The binder covers a largely hydrophobic surface of its target, made up of an exposed β-strand edge and the helices and loops on either side of it. The target is an SDR family NAD(P)-dependent oxidoreductase from Oscillatoriophycideae, possibly just one domain of it.

Target sequence: MSKELFDLTGKVAIVTGAARGLGKAIAQGLANAGASVVIADIDYVEAEATARTIGNALALDVDVTVRAACLQLVNQTLTHYGKLDIMVCNAGVDIIKPAEELAENEWDAILMLT

Starting binder: GEEERRRYLREYFAPVLINDDERGRRYVIVVERIIYYDDDGPHPRFTLTVYDEDGEPVEEVDVDDEDADLSAEEIVKALLAKISRLFRRR

Every structure and every effect on binding here is computed, not measured.

At the start, the binder's first strand pairs with the target's, with backbone hydrogen bonds from binder Pro15, Leu17 and Asn19 to target Cys89, Met87 and Asp85. The binder's second helix lays Val76, Leu79, Leu80, Ile83 and Phe87 across a patch that includes target Phe6, Leu8, Ile26, Leu30 and Ile86. Each step edits the working design, the best binder so far.

## Step 1: loop and second helix

With p.Ala72Pro and p.Lys82Phe, computed binding holds level. Proline in the binder's loop only grazes target Leu22, as alanine does, and helix position 82 makes no lasting target contact as either lysine or phenylalanine. The starting binder remains the working design.

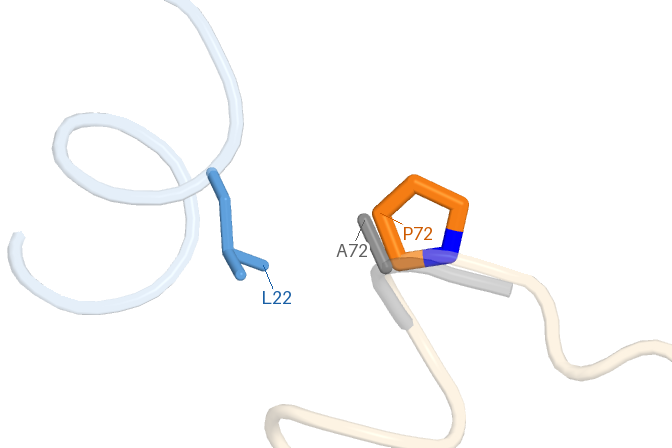
The p.Ala72Pro edit beside target Leu22, with the old side chain gray, the new one orange and the target blue. Each close-up shows one of several predicted models, with close polar atoms joined by dashes; a bond that most other predictions lack is treated as absent in the text.

## Step 2: tyrosines in the first strand

The pair p.Ile18Tyr and p.Asn19Tyr is computed to be strongly unfavorable. Beforehand, binder Ile18 rests on target Ile86, and binder Asn19 hydrogen-bonds to the backbone of target Leu84 and Asp85. Afterward, the binder cannot be placed reliably. Two bulky rings may disrupt the strand pairing, though neither can be blamed alone. Both are dropped.

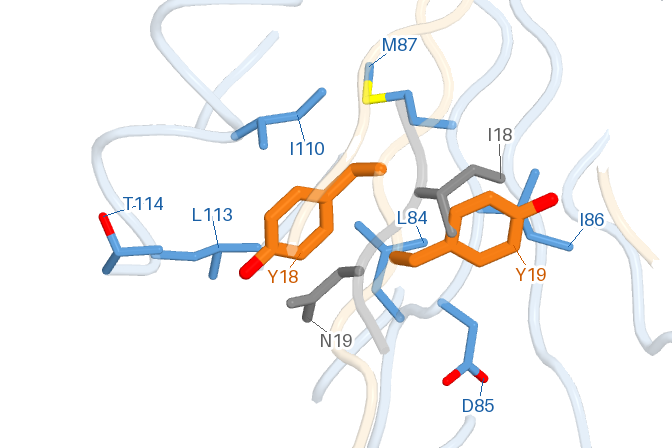
The p.Ile18Tyr and p.Asn19Tyr edits near target Leu84, Asp85, Ile86 and Met87.

## Step 3: aromatics in loop and helix

Carrying p.Ala72Phe and p.Leu80Tyr, the design is far less likely to bind, by the model. No dependable arrangement of the complex emerges. In the working design, Ala72 hardly reaches the target, whereas Leu80 sits against target Phe6, Gly29 and Leu30. Tyrosine may be too large for that spot, but its effect is not isolated. Neither edit is kept.

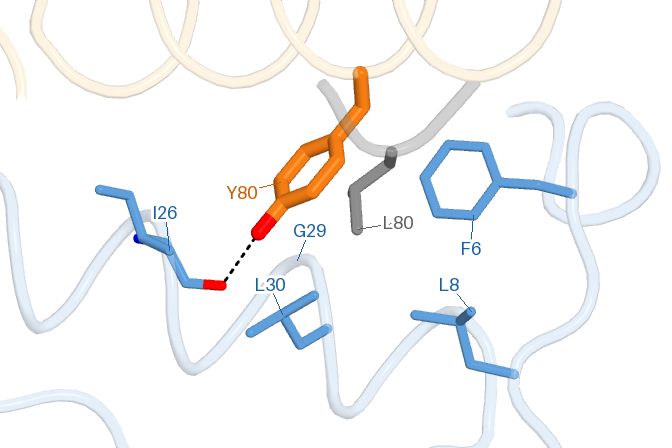
The p.Leu80Tyr edit among target Phe6, Leu8, Ile26, Gly29 and Leu30.

## Step 4: β-branched side chains

Computed binding goes up with p.Pro15Thr and p.Leu80Val. Binder Thr15 keeps the backbone hydrogen bond to target Cys89 but gives up proline's packing against target Cys89 and Trp107. Binder Val80 still meets target Phe6, Gly29 and Leu30. Elsewhere, binder Phe87 gains target Leu8, and binder Arg88 gains target Glu4.

Threonine generally suits a strand better than proline, and the smaller valine may let the helix settle closer; either could contribute. Both edits enter the working design.

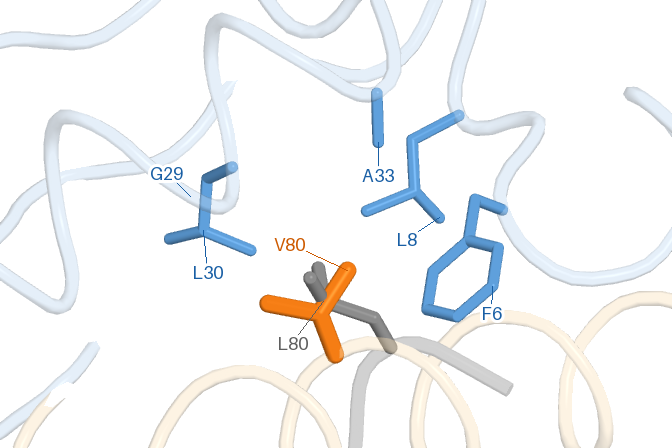
The p.Leu80Val edit with target Phe6, Leu8, Gly29, Leu30 and Ala33.

## Step 5: first helix and loop

Together, p.Arg7Tyr and p.Ala72Lys are computed to be about neutral. Binder position 7 has no stable target contact before or after. Lysine at binder position 72 leans on target Leu22 more fully than alanine, with no evident benefit to the pair. The working design stands.

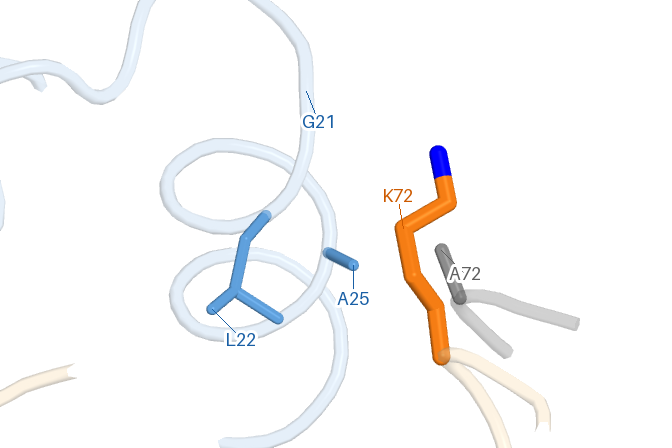
The p.Ala72Lys edit next to target Gly21, Leu22 and Ala25.

## Step 6: two basic residues

After p.Arg26His and p.Lys77Arg, the design is about as likely to bind, by the model. In the binder's second strand, histidine loses the contact that arginine makes with target Trp107. In its second helix, Arg77 lies against target Phe6 as lysine does, a conservative exchange. Neither edit carries forward.

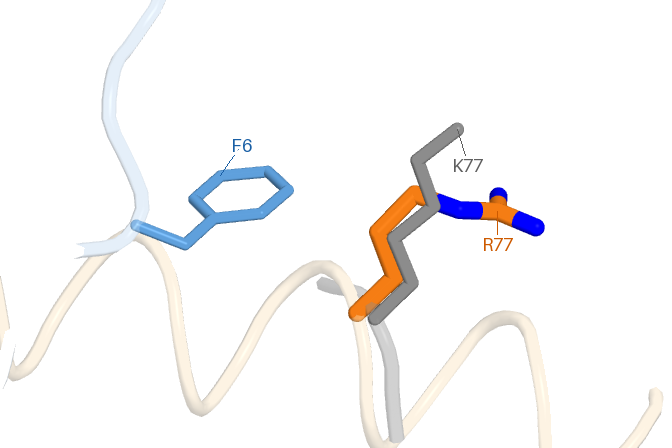
The p.Lys77Arg edit beside target Phe6.

## Step 7: along the second helix

Computed binding goes down sharply with p.Leu79Asp and p.Phe87Leu. Binder Asp79 scarcely reaches target Ile26, which leucine covers. Binder Leu87 keeps target Lys11 and Ile86 but loses the ring's contacts with target Leu8 and Asp85, and binder Lys77 leaves target Phe6. A charge beside a hydrophobic patch and thinner packing are both plausible costs. The pair is discarded.

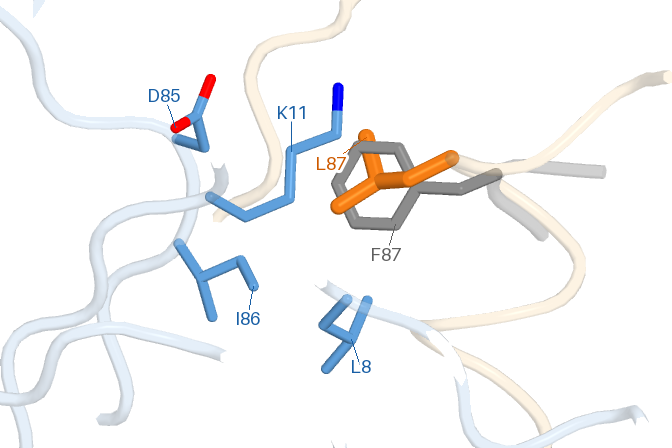
The p.Phe87Leu edit with target Leu8, Lys11, Asp85 and Ile86.

## Step 8: neighbors in the helix

The edits p.Val80Thr and p.Ala81Leu leave computed binding much the same. Binder Thr80, shaped like valine but more polar, retains target Phe6 and loses target Gly29 and Leu30. Binder Leu81 packs against target Leu5 and Phe6, which alanine only brushes. Gain and loss may offset each other, and the working design is unchanged.

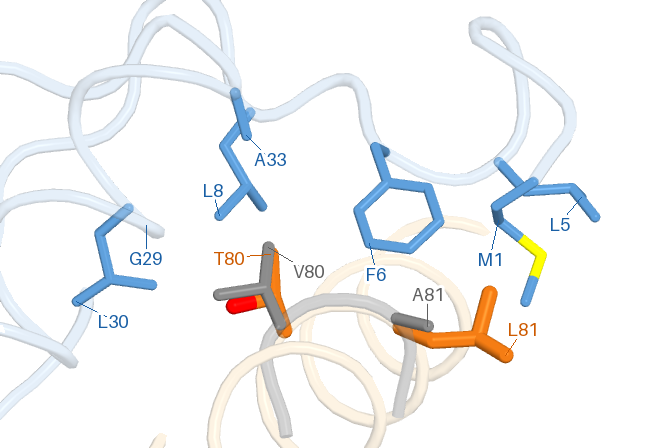
The p.Val80Thr and p.Ala81Leu edits near target Leu5, Phe6, Gly29 and Leu30.

## Step 9: around target Leu22

With p.Phe13Leu and p.Ala72Tyr, the design is more likely to bind, by the model. Leucine at binder strand position 13 preserves phenylalanine's contact with target Leu22. Binder Tyr72 spreads over target Gly21, Leu22 and Ala25, where alanine only skims the leucine, and binder Thr15 picks up target Leu102.

A flat ring plausibly suits the shallow surface left by the target's glycine and alanine, although the two edits are not tested apart. Both join the working design.

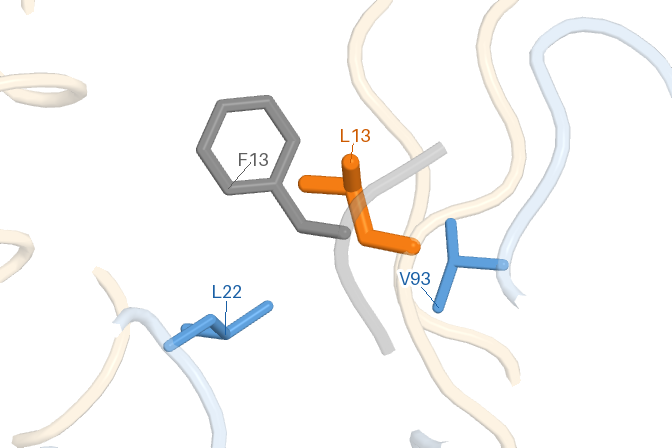
The p.Phe13Leu edit with target Leu22 and Val93.

## Step 10: facing target Ile26

The combination of p.Val76Arg and p.Leu79Phe is computed to be highly unfavorable. Binder Arg76 keeps target Ala25 but trades target Ile26 for Gly29, while binder Phe79 stays on that isoleucine. Binder Ile18 gains target Ile86, and binder Thr15 loses target Leu102. Added charge, bulk or both may fit poorly between the two helices. Neither edit is retained.

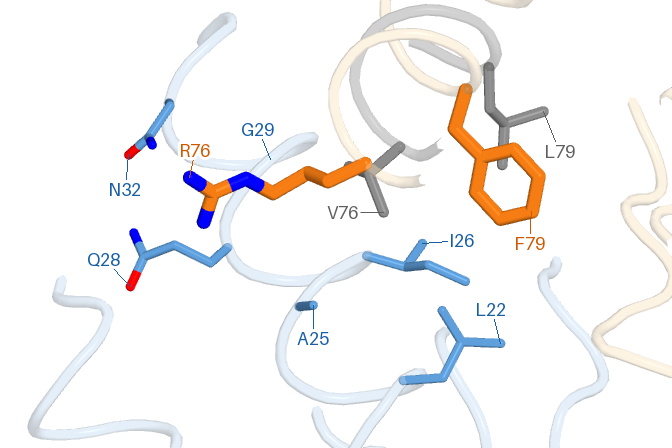
The p.Val76Arg and p.Leu79Phe edits opposite target Leu22, Ala25, Ile26 and Gly29.

## Step 11: N-terminus and first strand

Computed binding is essentially unmoved by p.Gly1Ser and p.Leu17Phe. The binder's terminus has no steady partner. Binder Phe17 keeps the backbone bond to target Met87, adding target Cys89 and Ala103 while losing Glu106. Binder Ser84 gains a hydrogen bond to the backbone of target Glu4, but binder Thr15 and Tyr51 release target Leu102 and Ala99. The working design stays as it is.

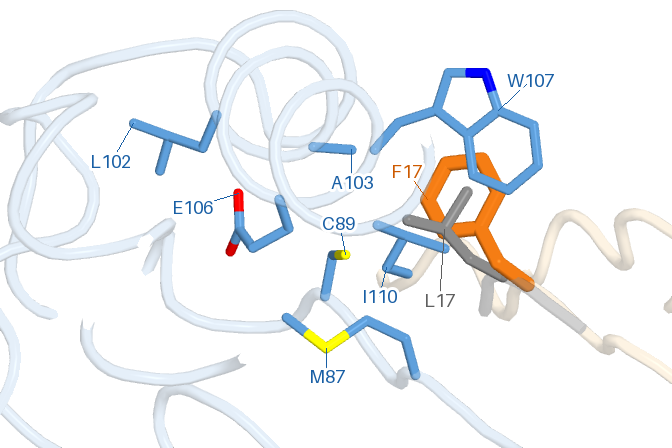
The p.Leu17Phe edit among target Met87, Cys89, Ala103, Trp107 and Ile110.

## Step 12: first strand and a loop

The pair p.Leu9Ile and p.Asp54Asn is computed to be roughly neutral. Neither binder position engages the target consistently, before or after. Binder Thr15 slips off target Leu102 without apparent cost. The edits are set aside.

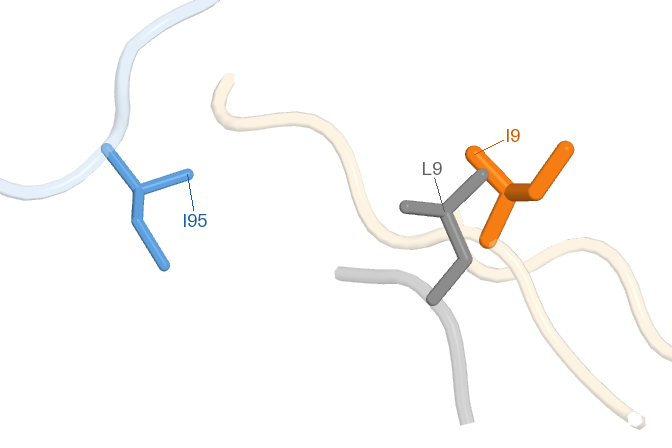
The p.Leu9Ile edit with target Ile95.

## Step 13: two polar positions

With p.Glu11Gln and p.Ser84Thr, the design is about equally likely to bind, by the model. Binder position 11 stays unengaged. In the second helix, binder Ser84 touches target Phe6 and hydrogen-bonds to the backbone of target Asp7; threonine instead bonds to the backbone of target Leu5 and touches Leu5 and Asp7. Binder Thr15 and Tyr51 lose target Leu102 and Ala99. Neither edit is adopted.

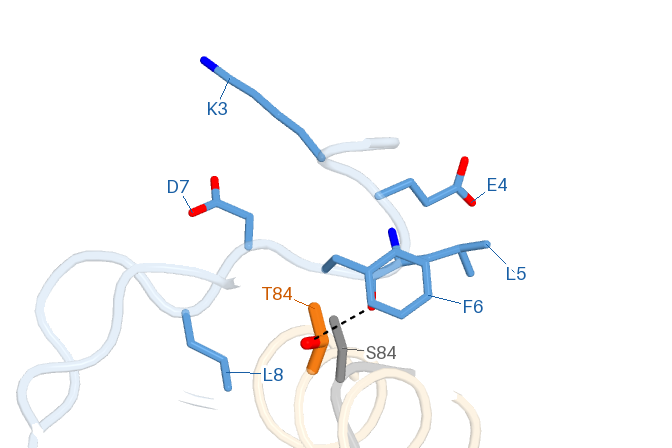
The p.Ser84Thr edit alongside target Leu5, Phe6 and Asp7.

## Step 14: within the first helix

Computed binding stays about level after p.Arg5Tyr and p.Arg6Lys. Both binder positions lie away from the target, which probably explains the tolerance. Binder Tyr51 loses target Ala99, and the working design is left alone.

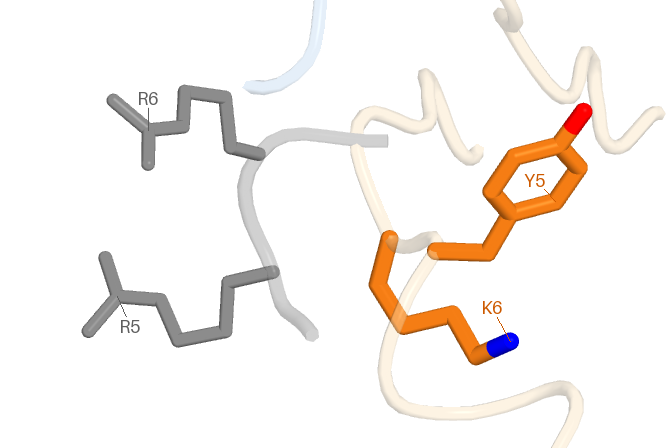
The p.Arg5Tyr and p.Arg6Lys edits, with the old binder overlaid on the new pose and no target residue near enough to draw.

## Step 15: two glutamates

The edits p.Glu2Pro and p.Glu11Gln are computed to make little difference. Binder position 2 holds no target contact either way. This time binder Gln11 reaches target Ile95, and binder Tyr12 replaces Thr15 against target Leu102. These contacts appear peripheral, and the pair is not kept.

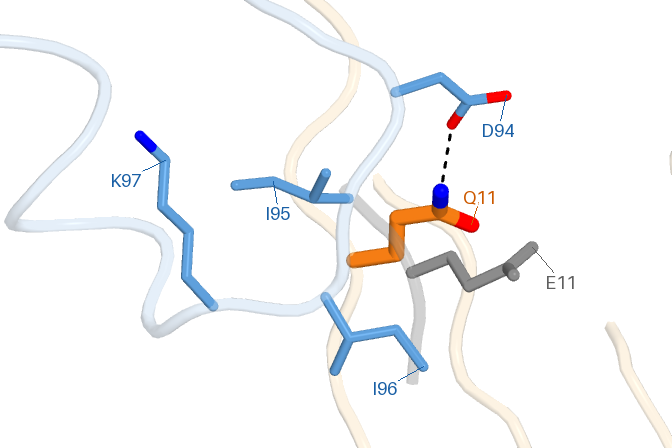
The p.Glu11Gln edit near target Asp94, Ile95, Ile96 and Lys97.

## Step 16: first strand and second helix

Given p.Leu17Ser and p.Arg85Met, the design remains about as likely to bind, by the model. Binder Ser17 sheds leucine's packing against target Met87, Glu106, Trp107 and Ile110 but keeps the backbone bond. Binder Met85 loses arginine's faint touch on target Leu5, and binder Thr15 and Tyr51 leave target Leu102 and Ala99. The lost contacts do not explain a level result; perhaps backbone pairing matters most here. The working design keeps Leu17 and Arg85.

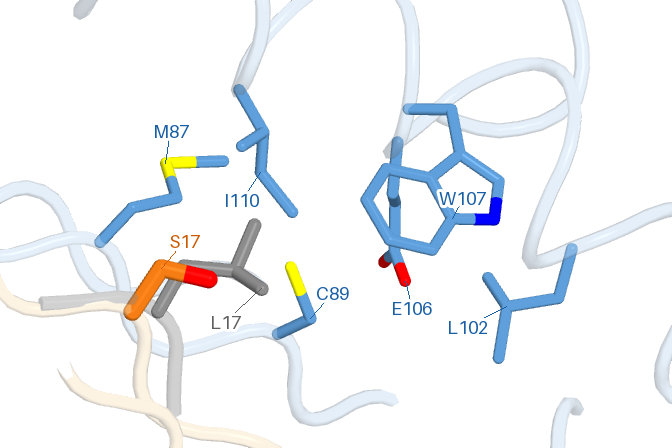
The p.Leu17Ser edit with target Met87, Glu106, Trp107 and Ile110.

## Step 17: charged strand residues

Computed binding shows no clear change with p.Arg10Lys and p.Glu32Ser. These positions, in the binder's first and second strands, form no persistent target contact in either version. Binder Tyr12 gains target Pro98, to no evident effect. Both edits are left out.

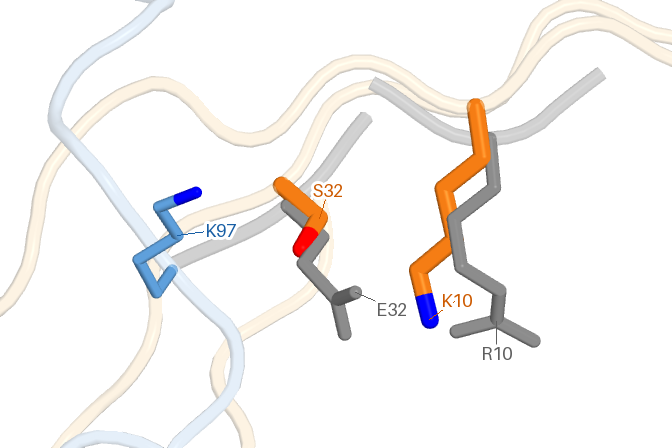
The p.Arg10Lys and p.Glu32Ser edits with target Lys97.

## Step 18: hydrophobic strand residues

Taken together, p.Arg10Ile and p.Leu17Trp are computed to be near neutral. Binder Ile10 just brushes target Ile95. Binder Trp17 keeps the backbone bond to target Met87 and exchanges target Ile110 for Ala103, while binder Tyr51 loses target Ala99. The site seems to accept a large ring without rewarding it, and the working design does not change.

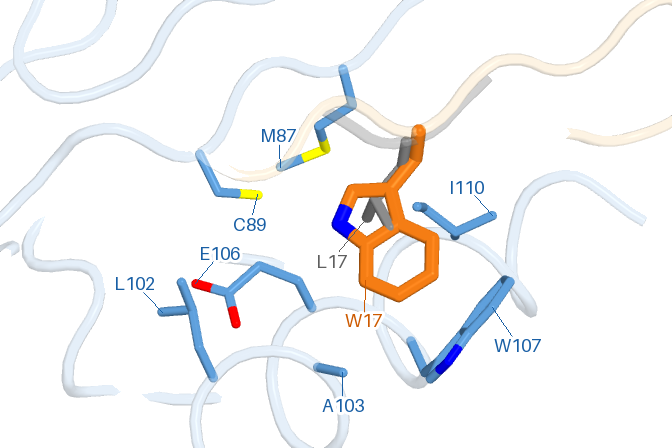
The p.Leu17Trp edit among target Met87, Ala103, Glu106 and Trp107.

## The resulting design

The best design overall is the one from step 9, carrying p.Phe13Leu, p.Pro15Thr, p.Ala72Tyr and p.Leu80Val. It is more likely to bind than the starting binder, by the model, and its interface is predicted with confidence.

Final binder: GEEERRRYLREYLATVLINDDERGRRYVIVVERIIYYDDDGPHPRFTLTVYDEDGEPVEEVDVDDEDADLSYEEIVKALVAKISRLFRRR

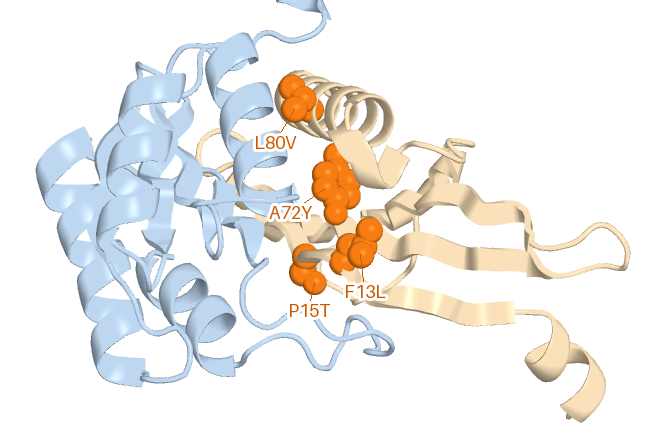
The whole final complex, with the target pale blue, the binder pale orange and the side chains that differ from the start as orange spheres.

## What this target wants

The predictions favor a binder that pairs a strand with the target's edge and lays a hydrophobic helix beside it. Binder Thr15, Leu17 and Asn19 supply the backbone bonds to target Cys89, Met87 and Asp85. Binder position 17 accepts leucine, phenylalanine, serine or tryptophan, suggesting that its backbone counts for more than its side chain.

On the helix, they favor modest aliphatic side chains at binder positions 76, 79 and 80, facing target Ala25, Ile26, Gly29 and Leu30. Binder Ile83 and the aromatic Phe87 complete that face over target Leu8 and Ile86. Around target Leu22, the favored combination is binder Leu13 with Tyr72. Both gains come from paired edits, so no single residue has proven credit.

The combinations predicted to do harm are tyrosines at binder positions 18 and 19, and those that bring charge or a large ring to the helix's aliphatic face: Tyr80 with Phe72, Asp79 with Leu87, and Arg76 with Phe79. Edits away from the interface leave computed binding about where it is.